Mutating a minibinder against a putative pre-16S rRNA nuclease

The target is a bacterial putative pre-16S rRNA nuclease: MEVHETRSLGLDIGDKRIGVALSDPQGILASPFTIINCKNETADIEAIINIISQHQVERIVVGLPRSMDGSLGKQAEKVKAFVQKLCSQTKVPVEFRDERLSTVSAKRLMQAANAKKPRKKARDDAVAAAIILQGYLDEGHFSPLK

The starting binder is: SAEEMREILLRILLNTAQEMLMKNAEDYDDDDDDEEAIRIFERAQDAAIKMVKRYISEFDEWAEQQ

The two are predicted to dock like this:
Amino acid sequence: MEVHETRSLGLDIGDKRIGVALSDPQGILASPFTIINCKNETADIEAIINIISQHQVERIVVGLPRSMDGSLGKQAEKVKAFVQKLCSQTKVPVEFRDERLSTVSAKRLMQAANAKKPRKKARDDAVAAAIILQGYLDEGHFSPLK
Amino acid sequence: SAEEMREILLRILLNTAQEMLMKNAEDYDDDDDDEEAIRIFERAQDAAIKMVKRYISEFDEWAEQQ
């Protein structure tokens, strides 16, 4: 069985929670997967490593918050530091994606999240991770339906 | 054009699939080792992708006849 079983992982790293999304093996759809409630850096990274192993993740996409003027703020430096630690514990490559590039697609996903039936435990952080990952997939990195 | 209609349809299908797959995003659970839960998520995502592909294929067959 084959490399088409590998997935991409999307992360929205915050101080209190990490939103997690997973792609399908063909790189068509990013789906909200789970939320990690942050305990400490070591435990948080271990949770990510477990997800990587369980879902055969071979690419990680991390949202990188930027100020409106395009500069990196204190939160972006925290995200980079976390990712540096994560990279020391996995060989899976990590790419950053600018969260400001969440555009019309992000608005549509947020509107869909307000559907008639409320979603229990669906959190903005997991949806944000899916928006980040979907943007990466849409940019032609893998797009068999395009 | 048919290409513009196809892009609109694909966007609608992907948004719909994502909405259908939106699960309760629960706190990270130590039971994430549960092979059945992993397979349920992956099967649901695979099924949604198959549906998207089926509808797009039907559109393409229709468009070929125009």

All structures and binding effects here are computed predictions, not measurements.

Round 1. Is predicted binding gained or reduced with L14R+D32E+D33G? Result: Reduced. The binder's first helix trades a leucine for a charged arginine, and its loop loses an acidic side chain. Neither this variant nor the starting design docks convincingly, so contacts cannot explain the decline.

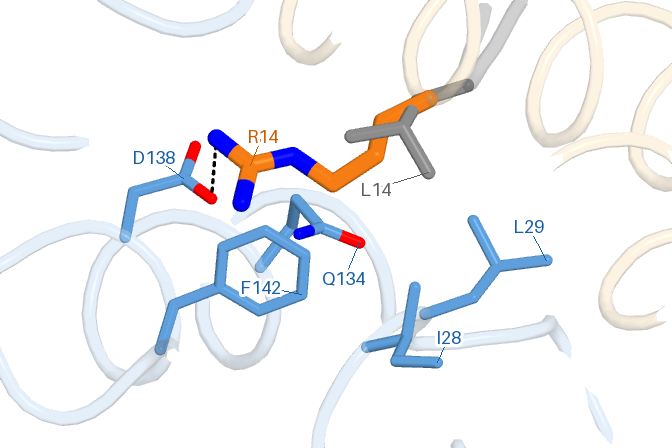
L14R near target Leu29, Gln134 and Asp138, with the old side chain gray, the new one orange and target residues blue. Only one of the repeated predictions is pictured each time, with dashes for its possible hydrogen bonds; the description keeps to bonds found in a majority of the models.

Round 2. Suppose we introduce R6H+D27S+F41M: what happens to binding? Result: It is predicted to decrease. The binder's first helix gives up two charges and its second an aromatic ring, but with no reliable pose the cause stays open.

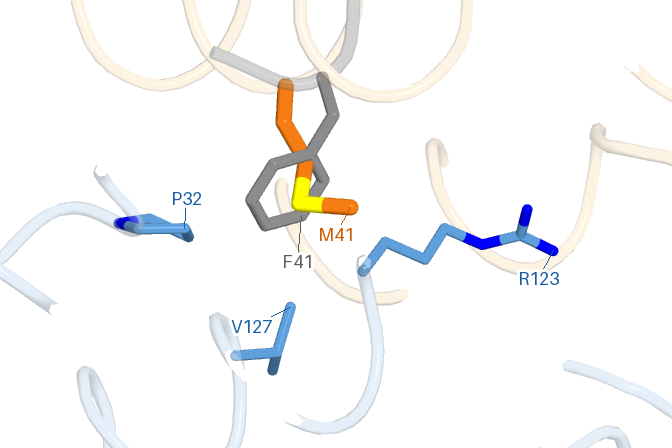
F41M near target Pro32, Arg123 and Val127, with the old binder overlaid on the new pose.

Round 3. Would you keep the D33G+Q45L variant or drop it? Result: Drop it; modelled binding suffers. Glycine can loosen the binder's loop, and leucine removes a hydrogen-bonding amide from its second helix. The placement remains too uncertain to blame either.

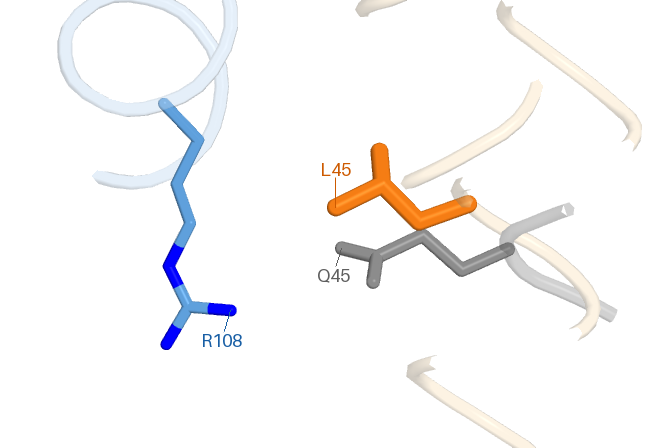
Q45L near target Arg108, with the old binder overlaid on the new pose.

Round 4. Is the design a worse binder than its parent, the best so far, after A25D? Result: Yes, it is predicted to bind worse. A negative charge replaces a small nonpolar group in the binder's first helix, again without a settled pose to show why that matters.

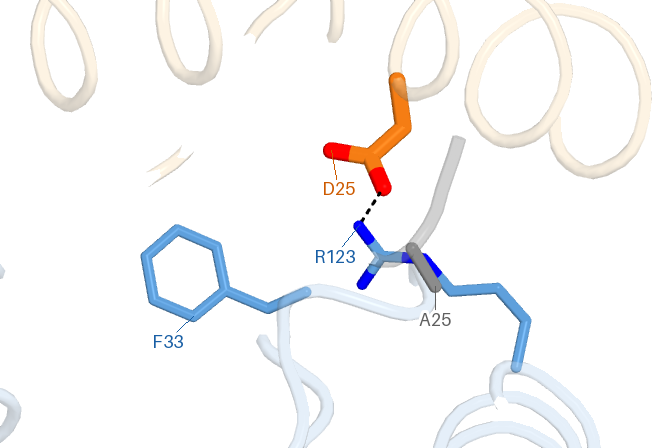
A25D near target Phe33 and Arg123, with the old binder overlaid on the new pose.

Round 5. Does R6M+R11L raise or lower computed binding? Result: It lowers it. Two arginines in the binder's first helix become hydrophobic, and there are still no trustworthy contacts to interpret. The starting design remains the parent.

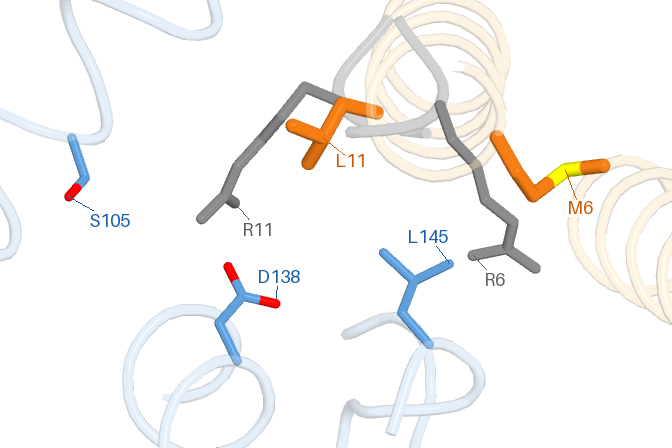
R11L and R6M with target Ser105, Asp138 and Leu145.

Round 6. What happens to binding if we introduce E26L? Result: Predicted binding increases, and this variant becomes the parent. A well-defined pose appears, with binder Leu26, late in the first helix, resting against target Ala113, Asp124 and Val127. Leucine plausibly suits this partly nonpolar patch, where glutamate would bury a charge beside an aspartate.

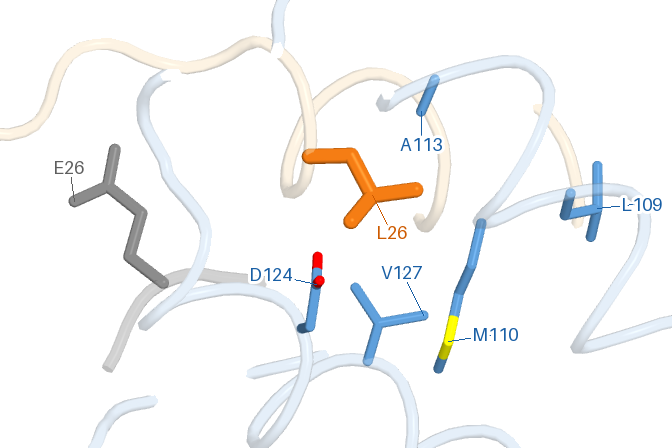
E26L among target Leu109, Ala113, Asp124 and Val127, with the old binder overlaid on the new pose.

Round 7. Would you keep R6V or drop it? Result: Drop it; modelled binding suffers badly. In the parent, binder Arg6, early in the first helix, hydrogen-bonds to the backbone of target Leu145. Valine's short, nonpolar side chain cannot do that, and the pose becomes uncertain, suggesting that this bond is an anchor.

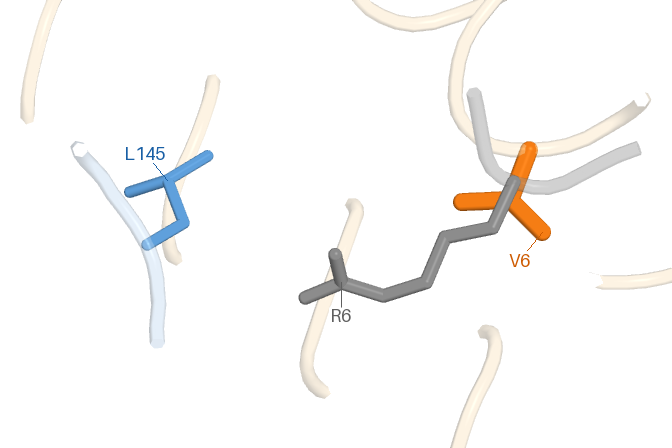
R6V near target Leu145, with the variant overlaid on the earlier design's pose.

Round 8. Does L21F+I56A make a worse binder than the parent? Result: Yes, far worse by prediction, and the docking is no longer reliable. Binder Leu21 normally lies against target Leu29, while binder Ile56, in the second helix, has no lasting target contact. Phenylalanine may crowd the interface, or alanine may weaken the binder's fold; the two are not tested separately.

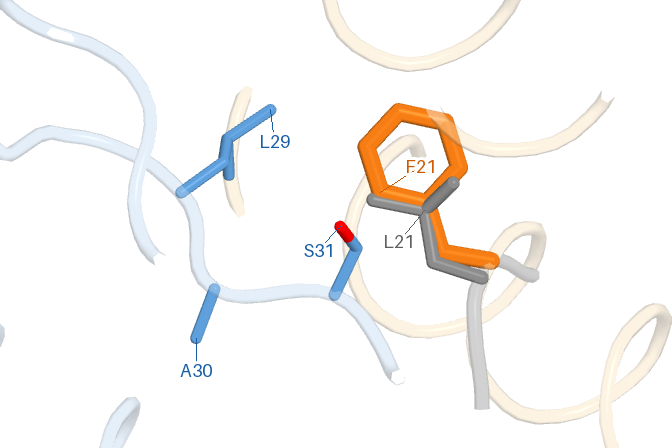
L21F beside target Leu29, Ala30 and Ser31.

Round 9. Is predicted binding gained or reduced with M22L? Result: Neither; it is about the same, so the parent stays. Binder Met22 touches target Val127, Ala130 and Ile131, and leucine exchanges Ala130 for Leu109. Elsewhere, binder Asp30 reaches target Lys120, while binder Phe41 and Gln45 lose target Leu22 and Arg7, respectively. This hydrophobic patch seems to accept either side chain.

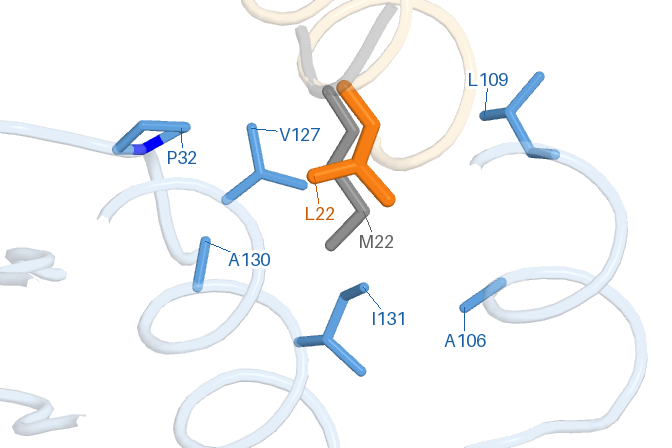
M22L among target Leu109, Val127, Ala130 and Ile131.

Round 10. Suppose we make L26E+F41L+V52Y: how does binding respond? Result: It is predicted to fall sharply, and the defined pose disappears. Restoring binder Glu26 undoes round 6, making it a natural suspect. But the second helix also loses Phe41's ring, which covers target Leu22, Ser31, Pro32 and Phe33, and gains bulk where Val52 only grazes target Leu145.

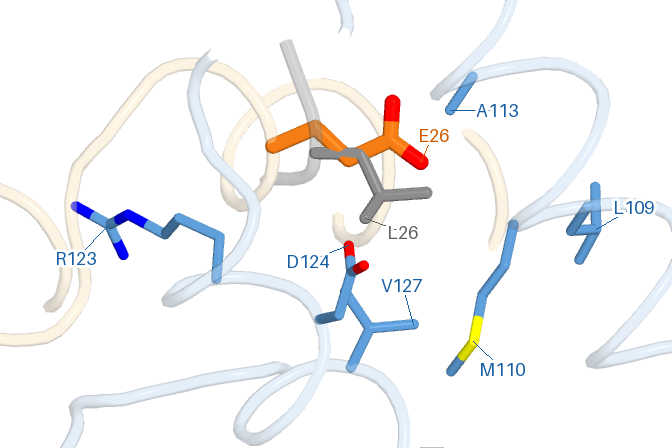
L26E near target Ala113, Asp124 and Val127, with the variant overlaid on the earlier design's pose.

Round 11. Would you keep or drop L14V? Result: Either way; computed binding hardly shifts, and the parent is retained. Binder Leu14 contacts target Leu29, whereas the shorter valine meets target Phe142. Binder Gln18 gains a hydrogen bond to the backbone of target Ala30, and binder Met22 leaves target Ala130. Leucine appears dispensable at position 14.

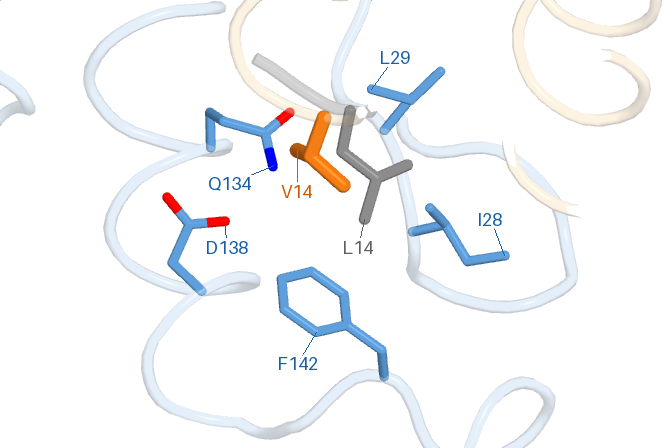
L14V near target Leu29, Asp138 and Phe142.

Round 12. Is the design a worse binder than the parent after R6W+A25Y+A48W? Result: Yes, it is expected to bind worse, with no dependable pose. Large rings replace binder Arg6, with its bond to target Leu145, and two binder alanines: Ala25 against target Pro32, and Ala48 just brushing target Leu29. Losing arginine fits round 7, but any of the three could contribute.

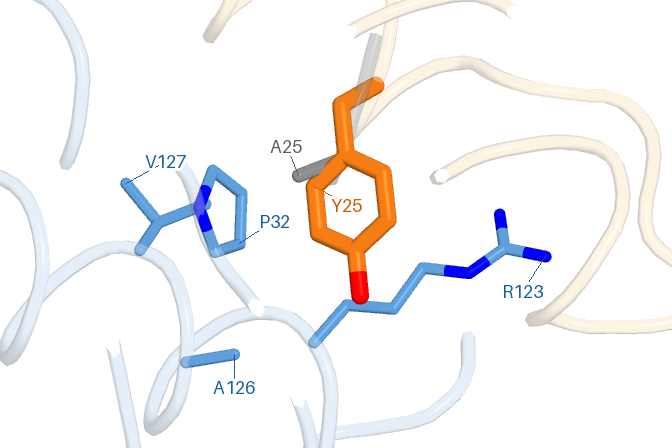
A25Y near target Pro32, Arg123, Ala126 and Val127.

Round 13. Is predicted binding gained or reduced with A25Y alone? Result: Gained, giving a new parent. Binder Tyr25 keeps alanine's contact with target Pro32 and extends to Arg123, Ala126 and Val127. The backbones of binder Leu26 and Tyr28 now hydrogen-bond to target Arg123. Filling this space apparently outweighs the packing lost at target Ile131, Ala113 and, for binder Phe41, Pro32. The setback in round 12 therefore probably involves the tryptophans.

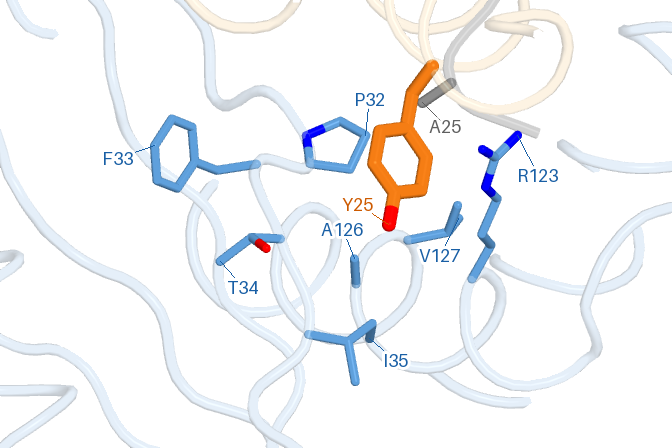
A25Y among target Pro32, Phe33, Arg123, Ala126 and Val127.

Round 14. What happens to binding when we introduce R6Y+Q18V+K23I? Result: Modelled binding decreases greatly. Binder Val18 adds target Val104 to its Gln134 contact, and binder Ile23 meets target Leu109 where lysine only skimmed Ala113. However, binder Tyr6 loses the bond to target Leu145 and the pose shifts. The first helix picks up target Phe142, while binder Leu21 leaves target Leu29 and binder Leu26 loses its bond to target Arg123. Extra hydrophobic contacts do not seem to compensate.

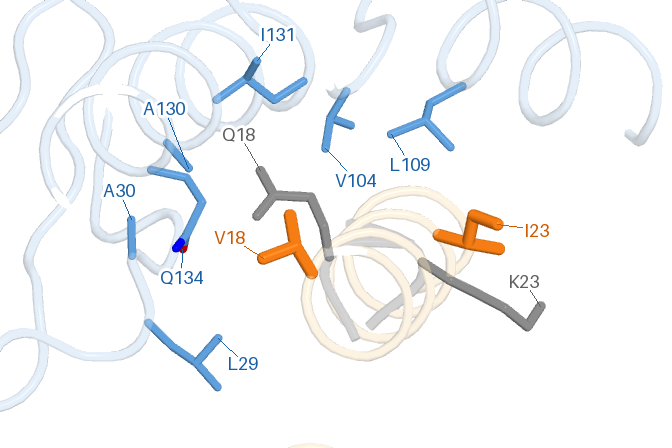
Q18V and K23I near target Val104, Leu109 and Gln134.

Round 15. Would you keep the N15E+Q18M variant or drop it? Result: Keep it as the new parent; predicted binding improves. Binder Asn15 has no stable partner, but Glu15 touches target Val104 and forms a salt bridge with target Arg108. Binder Met18 retains glutamine's contact with target Gln134 and adds Leu29 and Ala130, while neighbouring contacts rearrange. Charge pairing and broader nonpolar packing could both help, though neither mutation is isolated.

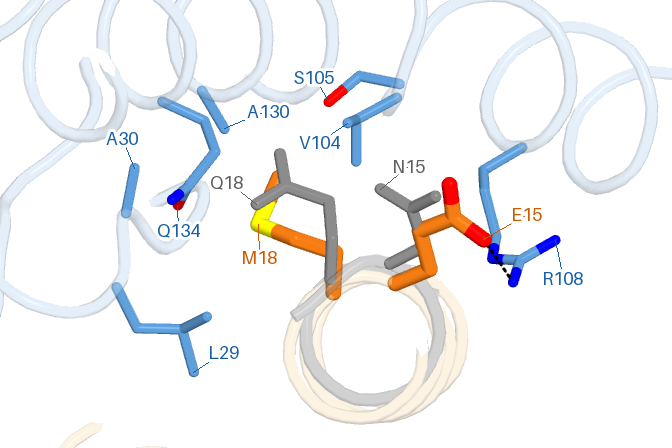
Q18M and N15E near target Leu29, Val104, Arg108, Ala130 and Gln134.

Round 16. Does I8A+L14R+I49V leave a worse binder than the parent? Result: No, it is predicted to bind better and is carried forward. Binder Arg14 trades leucine's contact with target Leu29 for a salt bridge with target Asp138. Binder position 8 has no regular target contact either way, and binder Val49 meets target Asp24 and Leu29 as isoleucine does. Binder Met18 and Leu21 lose target Leu29 and Ser31, respectively. The salt bridge is a plausible but unproven cause; L14R also appears in round 1's decline, with different companions and no established pose.

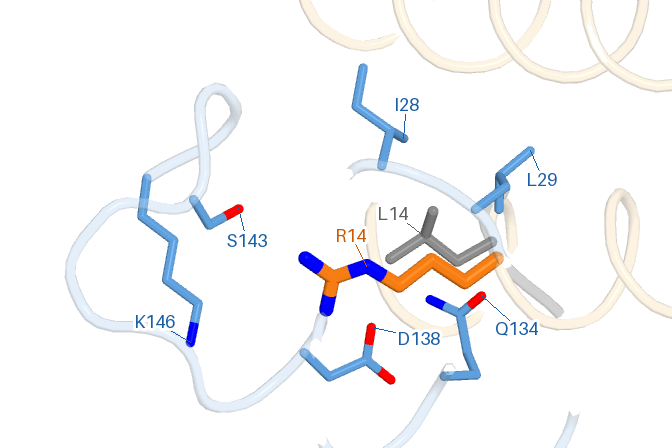
L14R near target Leu29, Gln134 and Asp138.

The best design overall comes from round 16 and carries I8A+L14R+N15E+Q18M+A25Y+E26L+I49V. It has a confidently modelled interface and is predicted to bind far better than the start: SAEEMREALLRILRETAMEMLMKNYLDYDDDDDDEEAIRIFERAQDAAVKMVKRYISEFDEWAEQQ

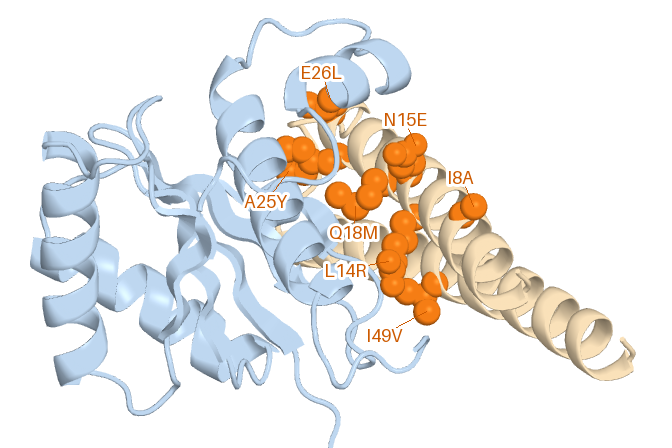
The final complex, with the target pale blue, the binder pale orange and side chains that differ from the start as orange spheres.

For this target, the predictions favor a first helix with a hydrophobic face: methionine at binder position 18, leucine at 21, methionine or leucine at 22, tyrosine at 25 and leucine at 26. These cover target Leu29, Pro32, Leu109, Ala113, Val127, Ala130 and Ile131. Tyr25 and Leu26 have the clearest support, since each improves predicted binding on its own.

Around that face, the predictions favor matched polar partners. Binder Arg6 holds the backbone of target Leu145, and binder Arg14 pairs with target Asp138. Binder Glu15 and Glu19 pair with target Arg108, and binder Asp30 with target Lys120 and Arg123. From the binder's second helix, Phe41 covers target Leu22 and Phe33, Glu42 and Gln45 engage target Arg7, and Val49 rests on target Leu29.

The changes to avoid are replacing binder Arg6 and putting acidic side chains at 25 or 26. Added bulk at binder positions 21, 48 and 52 also calls for caution, although it is only tested alongside other mutations.